Side-chain replacements in a nanobody against 5-carboxymethyl-2-hydroxymuconate isomerase

Target, the isomerase from Robiginitomaculaceae (possibly one domain of it): MPHIIVEHSKGIAKTLYIQRLLGHLHEAAMAMPALPTGGIRTRAQSFERYRVGDGVLGREFIYITVRIGQGREDATKREIGDVLFKVLTDFTKEHFDAGNPLSLGLELQEIKKDWTWKKNNIHDIIKGTSNG

Starting nanobody: QVQLVESGGGLVQAEGSLRLSCLVSGDDVDPYFLGWYRQAPGKQREFVARISIVGVIHYADSVRGRFTISKDNSKKTLYLQMGSLQPEDTAVYYCRLNYLGSYWGQGTQVTVSS

The site was mostly helical. One stretch of the target supplied His24, Glu27 and Ala31, followed by the loop residues Met32 and Pro33. Another ran from Glu79 to Phe91, mixing acidic side chains with Lys86 and the hydrophobic Val83 and Val87. All three CDRs reached this surface, and the framework met the target's C-terminal tail.

Every structure and binding outcome here came from computational prediction, and none was measured in an assay. Residues are numbered sequentially along each chain, not by an antibody scheme. Each design was made from and compared with the best one so far, called the parent.

1. The first design combined Ser52 to Pro in CDR2 with Gly101 to Arg in CDR3. Ser52 had hydrogen-bonded to the target's Glu79, while Gly101 only grazed its His24 and Glu27. Predicted binding was far weaker, and the starting design remained the parent. No reliable pose emerged. Proline cannot donate a hydrogen bond and arginine needs much more room than glycine, so either could have been responsible.

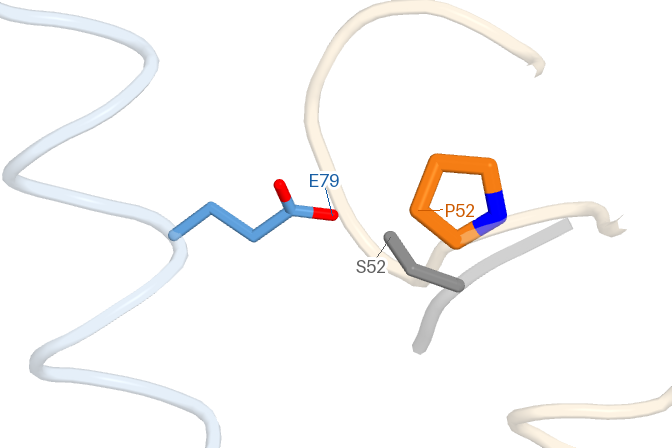
Ser52 to Pro near the target's Glu79, with the variant laid onto the parent's pose; in the close-ups, old side chains are gray, new ones orange and target residues blue. Only one of the repeated predictions is pictured each time, with dashes for its possible hydrogen bonds; a bond that most other predictions lack is treated as absent in the text.

2. Asp28 to Ser changed a CDR1 residue that had no consistent contact with the target. Predicted affinity was essentially unchanged, and the replacement was not kept. The serine also stayed clear of the target, although the binder's Ser52 picked up some packing against Glu79. The charge at position 28 apparently mattered little.

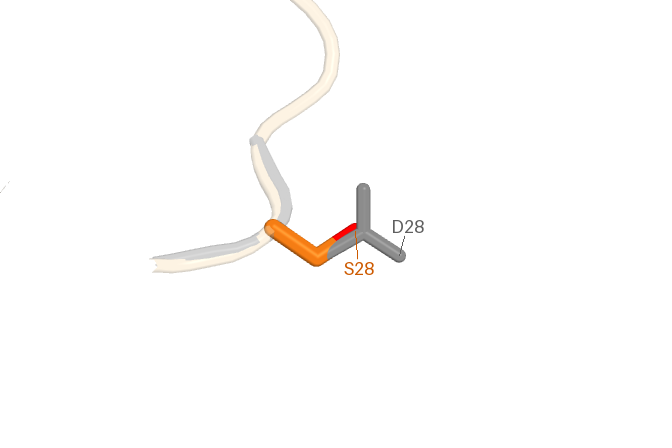
Asp28 to Ser, with no target residue near enough to be drawn.

3. Asn98 to Ile altered a CDR3 residue that only brushed the target's Glu27 and Ala28. The modelled interaction got stronger, and this design became the parent. Ile98 rested against Glu27. A glutamate has nonpolar carbons beneath its charged tip, and isoleucine probably covered these better than the polar asparagine had.

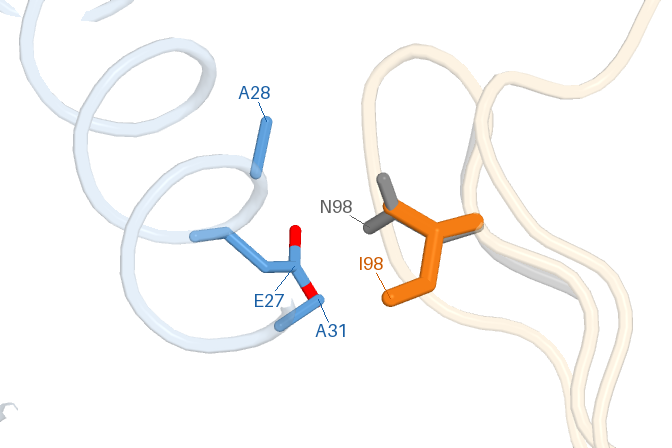
Asn98 to Ile, beside the target's Glu27, Ala28 and Ala31.

4. In CDR1, Phe33 to Leu replaced a ring that lay against the target's Ala31, Met32 and Val83. The result was a much poorer predicted binder and was dropped. Of those residues, Leu33 reached only Ala31. Elsewhere, the binder's Asp30 gained contacts with Lys86 and its Arg50 with Pro33, while its Gln44 lost a hydrogen bond to the Thr129 backbone. Leucine was probably too small to span the hydrophobic patch between the two stretches of the target.

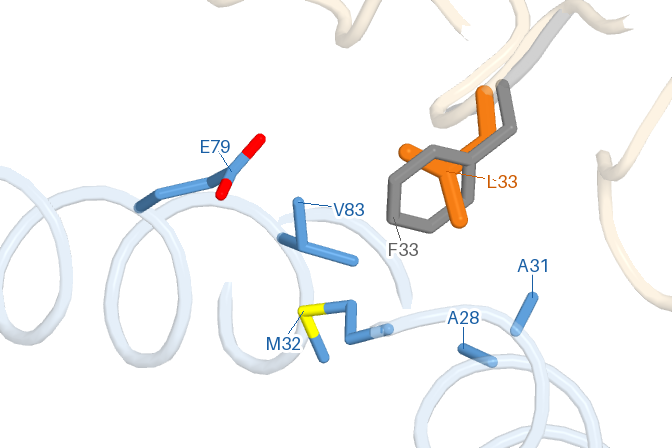
Phe33 to Leu, facing the target's Ala28, Ala31, Met32, Glu79 and Val83.

5. Arg50 to Lys in CDR2 came together with Tyr99 to Val in CDR3. Arg50 had leaned on the target's Ala31 and hydrogen-bonded to its backbone, and Tyr99 had lain against Asp90. This design ranked far lower, so the parent stood. The complex could not be placed with confidence. Lysine keeps the charge but lacks arginine's reach and flat array of donors, while valine offers much less surface than tyrosine. The two effects could not be separated.

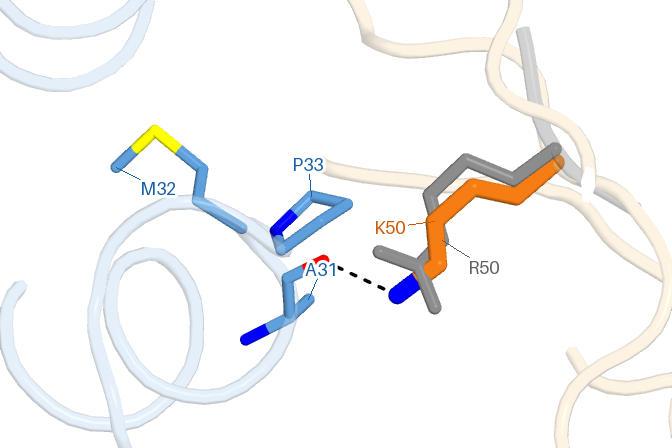
Arg50 to Lys, near the target's Ala31, Met32 and Pro33.

6. The next pair was Asp30 to Asn in CDR1 and His58 to Asn in CDR2. Asp30 had made only glancing contact with the target's Lys86, and His58 had sat against Pro33. Predicted binding stayed about level, and neither replacement was carried forward. Asn30 had no lasting contact, while Asn58 still met Pro33, which suggested that this contact did not require a histidine ring.

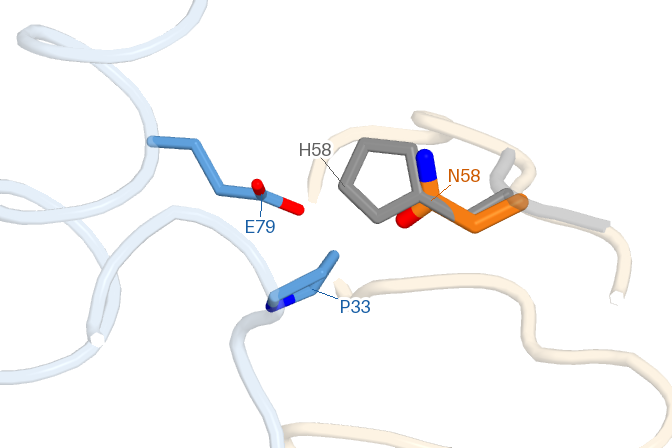
His58 to Asn, with the target's Pro33 and Glu79.

7. Val56 to Tyr put an aromatic ring in CDR2 where valine had rested on the target's Glu79. Predicted affinity decreased sharply, and valine was retained. Tyr56 still touched Glu79, and the binder's Arg50 added a contact with Pro33, so the contacts did not explain the loss. The ring may have been too bulky for a spot that had held a short, branched side chain.

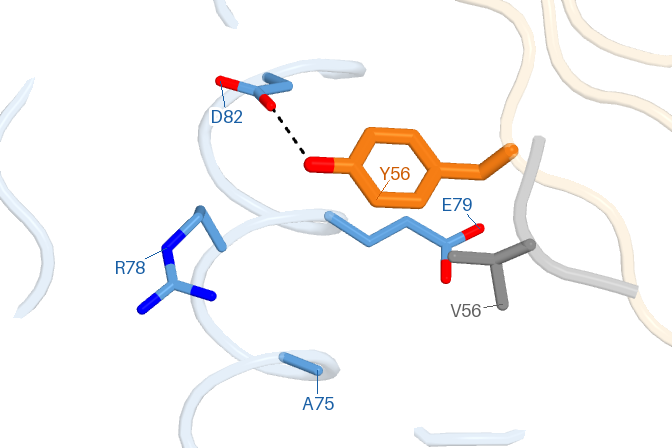
Val56 to Tyr, alongside the target's Ala75, Arg78, Glu79 and Asp82.

8. Leu100 to Ile rearranged a CDR3 side chain nestled among the target's His24, Asp90 and Phe91. The modelled interaction got much weaker, and the parent was kept. There was no trustworthy pose to inspect. The two residues have the same size and similar hydrophobicity, so shape was the likely issue: isoleucine branches next to the backbone, and leucine one carbon farther out.

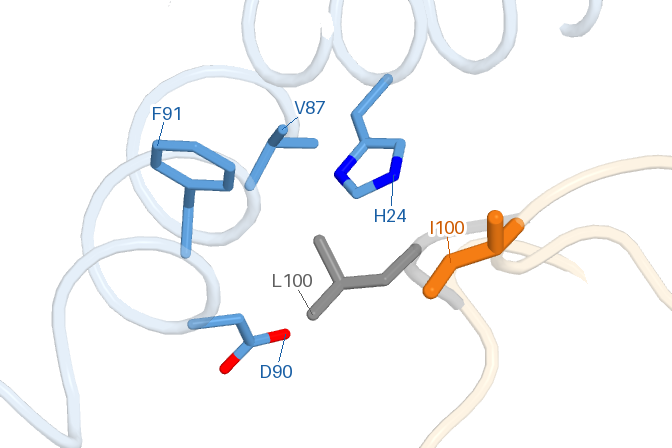
Leu100 to Ile, among the target's His24, Val87, Asp90 and Phe91.

9. Tyr32 to Trp in CDR1 was paired with Ser102 to Ala in CDR3. Tyr32 had covered the target's Lys86, Val87 and Asp90 and hydrogen-bonded to Asp90, while Ser102 had bonded to Glu27 through its backbone. Predicted binding was much weaker, and both were discarded. Trp32 kept Val87 and the Asp90 bond but traded Lys86 for His24, and Ala102 scarcely reached Glu27. The binder's Asp30 gained a salt bridge with Lys86, while its Gly101 lost a backbone hydrogen bond to His24. The larger ring may have displaced CDR3, but the alanine could also have loosened it.

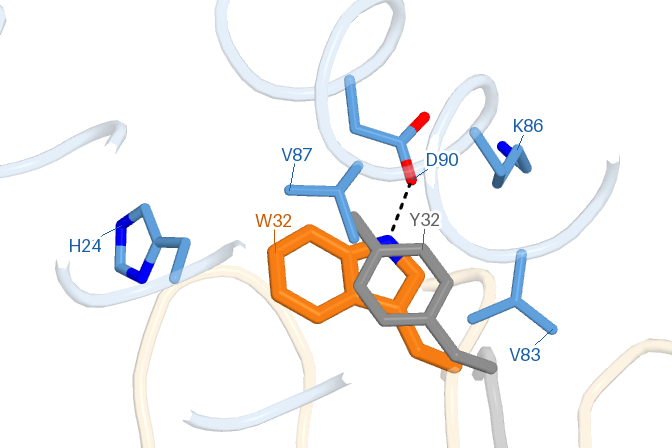
Tyr32 to Trp, with the target's His24, Val83, Lys86, Val87 and Asp90.

10. Leu100 to Tyr returned to the CDR3 position that met the target's His24, Asp90 and Phe91. This design ranked far below the parent and was set aside. Its binding mode was left uncertain. Taken with the isoleucine result, this suggested a snug recess that suited leucine and accepted neither different branching nor a larger, polar-tipped ring.

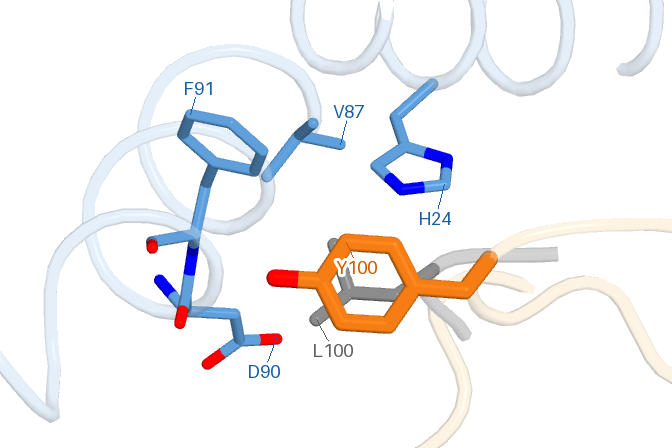
Leu100 to Tyr, surrounded by the target's His24, Val87, Asp90 and Phe91.

11. Phe33 to Met offered a flexible chain in place of the CDR1 ring that spanned the target's Ala31, Met32 and Val83. Predicted affinity decreased steeply, so phenylalanine stayed. The model did not settle on a dependable complex. Since leucine had also fared badly, hydrophobicity alone seemed insufficient here, and the breadth and rigidity of the ring probably mattered.

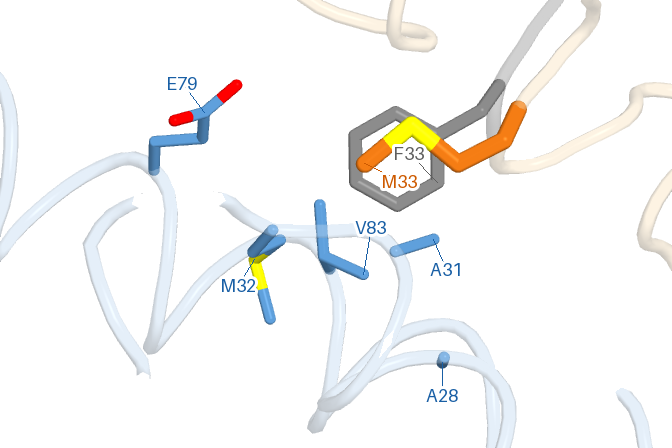
Phe33 to Met, opposite the target's Ala28, Ala31, Met32, Glu79 and Val83.

12. Ser52 to Asn lengthened a CDR2 side chain that hydrogen-bonded to the target's Glu79. The design was a poorer predicted binder and was not adopted. Asn52 kept the bond and also pressed against Glu79, and the binder's Asp30 gained contact with Lys86. However, its Val54 lost contact with Glu79, and its Tyr32 no longer packed against Asp90. Making room for the amide may have nudged these neighbors out of place.

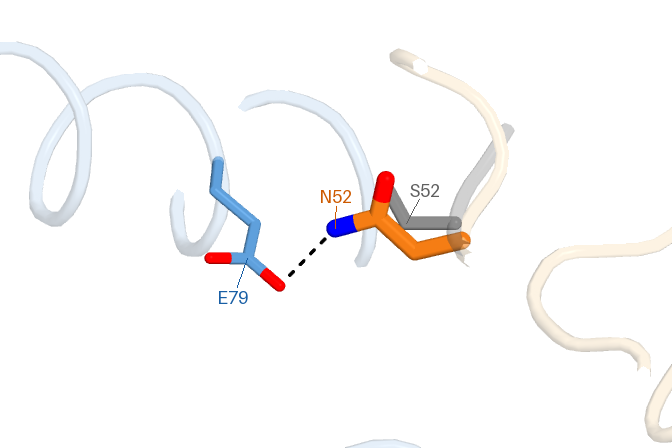
Ser52 to Asn, next to the target's Glu79.

13. Arg50 to Phe in CDR2 and Gly101 to Leu in CDR3 were made together. Arg50 had touched the target's Ala31 and bonded to its backbone, and the Gly101 backbone had bonded to His24. The modelled interaction got far weaker, leaving the parent in place. No convincing pose was found. Phenylalanine cannot supply arginine's hydrogen bond, and leucine may have crowded or reshaped CDR3, but neither replacement was tested alone.

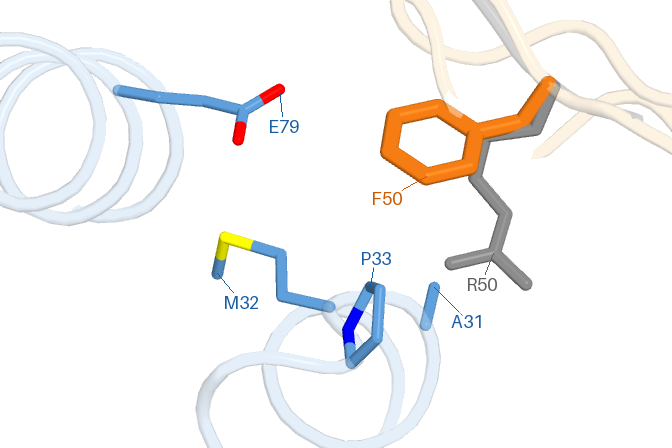
Arg50 to Phe, with the variant laid onto the parent's pose near the target's Ala31, Met32, Pro33 and Glu79.

14. Val29 to Ile in CDR1 accompanied Val54 to Tyr in CDR2. Val29 had no regular contact with the target, whereas Val54 had touched its Glu79 and Asp82. Predicted binding was stronger, and the design became the parent with both replacements. Ile29 remained off the interface, Tyr54 lay against Asp82 and Val83, and the binder's Ser102 lost its backbone bond to Glu27. The ring's reach to the hydrophobic Val83 was a plausible source of the gain, although Ile29 might have helped by supporting CDR1.

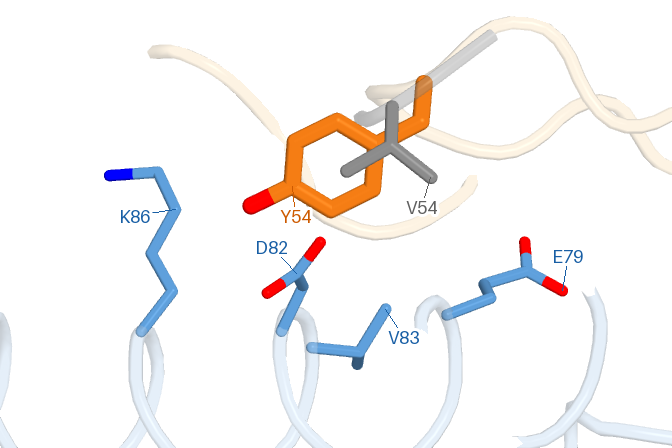
Val54 to Tyr, with the target's Glu79, Asp82, Val83 and Lys86.

15. Ile98 to Asn restored the original CDR3 residue, and Ser102 to Arg changed another in the same loop. Ile98 had rested on the target's Glu27, and Ser102 had hydrogen-bonded to it. Predicted affinity decreased greatly, and the parent was retained. Asn98 hardly touched Glu27, Arg102 lay against it without forming a salt bridge, and the binder's Phe33 lost a contact with Ala28. Design 3 suggested that the reversion cost something, and losing the serine's bond may have added to that.

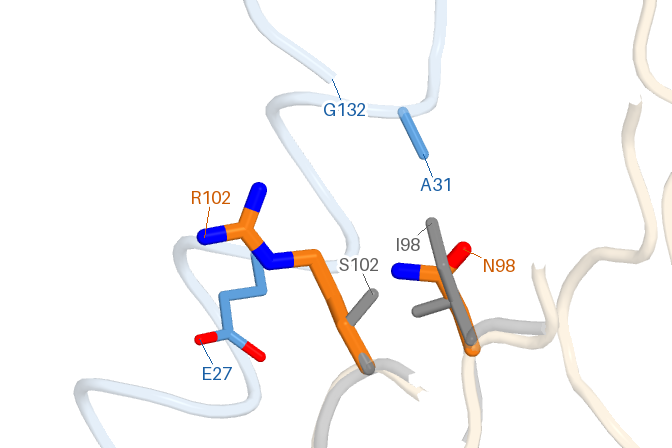
Ile98 to Asn and Ser102 to Arg, near the target's Glu27, Ala31 and Gly132.

16. Val56 to Thr swapped a methyl for a hydroxyl on the CDR2 residue that rested against the target's Glu79. This design was a better predicted binder and took over as the parent. Thr56 hydrogen-bonded to Glu79, and the binder's Tyr54 now touched that glutamate too. Threonine probably suited the spot because it offered the carboxylate a donor while keeping valine's compact shape, which tyrosine had not.

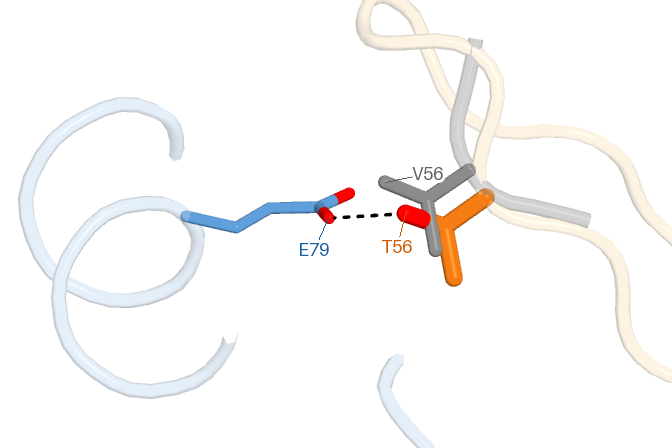
Val56 to Thr, beside the target's Glu79.

17. Tyr54 to Arg in CDR2 was combined with Tyr99 to Asn in CDR3. Tyr54 had covered the target's Glu79, Asp82 and Val83, and Tyr99 had lain on Asp90. The design ranked far lower, and neither replacement was kept. Its pose was too uncertain to interpret. Arginine might seem a natural partner for the acidic residues, but the pair removed aromatic surface at both positions, and either loss could have outweighed any charge attraction.

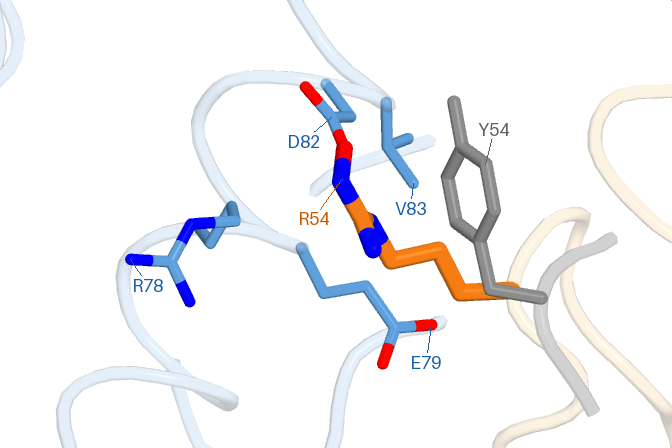
Tyr54 to Arg, facing the target's Arg78, Glu79, Asp82 and Val83.

The best overall was design 16, which carried Val29 to Ile, Val54 to Tyr, Val56 to Thr and Asn98 to Ile. Its predicted binding was far stronger than the starting nanobody's, and its interface was modelled with confidence.

Final nanobody: QVQLVESGGGLVQAEGSLRLSCLVSGDDIDPYFLGWYRQAPGKQREFVARISIYGTIHYADSVRGRFTISKDNSKKTLYLQMGSLQPEDTAVYYCRLIYLGSYWGQGTQVTVSS

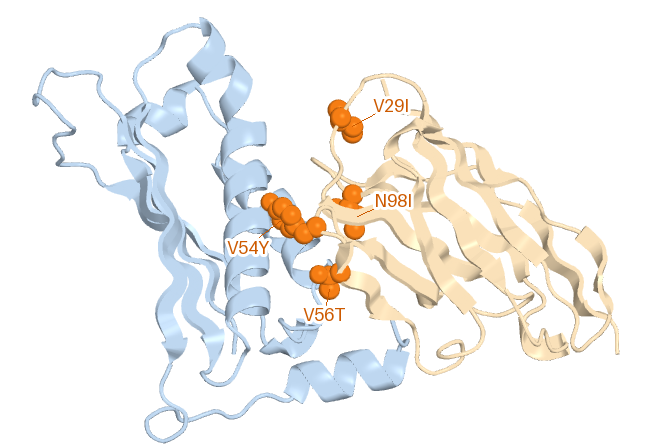
The whole final complex, with the target in pale blue, the binder in pale orange and the side chains that differ from the start as orange spheres.

For a binder to this target, the predictions favored closely fitting hydrophobic residues at the core. The clearest cases were the binder's Phe33, spanning the target's Ala28, Ala31, Met32 and Val83, and its Leu100, set among His24, Asp90 and Phe91. Even conservative replacements there weakened predicted binding greatly.

Around the target's acidic residues, the predictions favored small hydrogen-bond donors and well-placed packing. Glu79 was best served by the binder's Ser52 and Thr56, with Tyr54 alongside, though that tyrosine's benefit was never separated from Ile29's. Glu27 took packing from the binder's Ile98, a salt bridge from Arg96 and a hydrogen bond from Ser102.

The binder's Tyr32 and Tyr99 at Asp90, Arg50 at the Ala31 backbone and Gly101 at His24 also looked worth keeping, although they, like Ser102, were changed only in pairs. Binder positions 28, 30 and 58 tolerated the polar replacements tried. The predictions argued against extra bulk at 52 or 56, losing the ring at 33 and reshaping 100, and they gave no support for adding arginine simply because the target surface was acidic.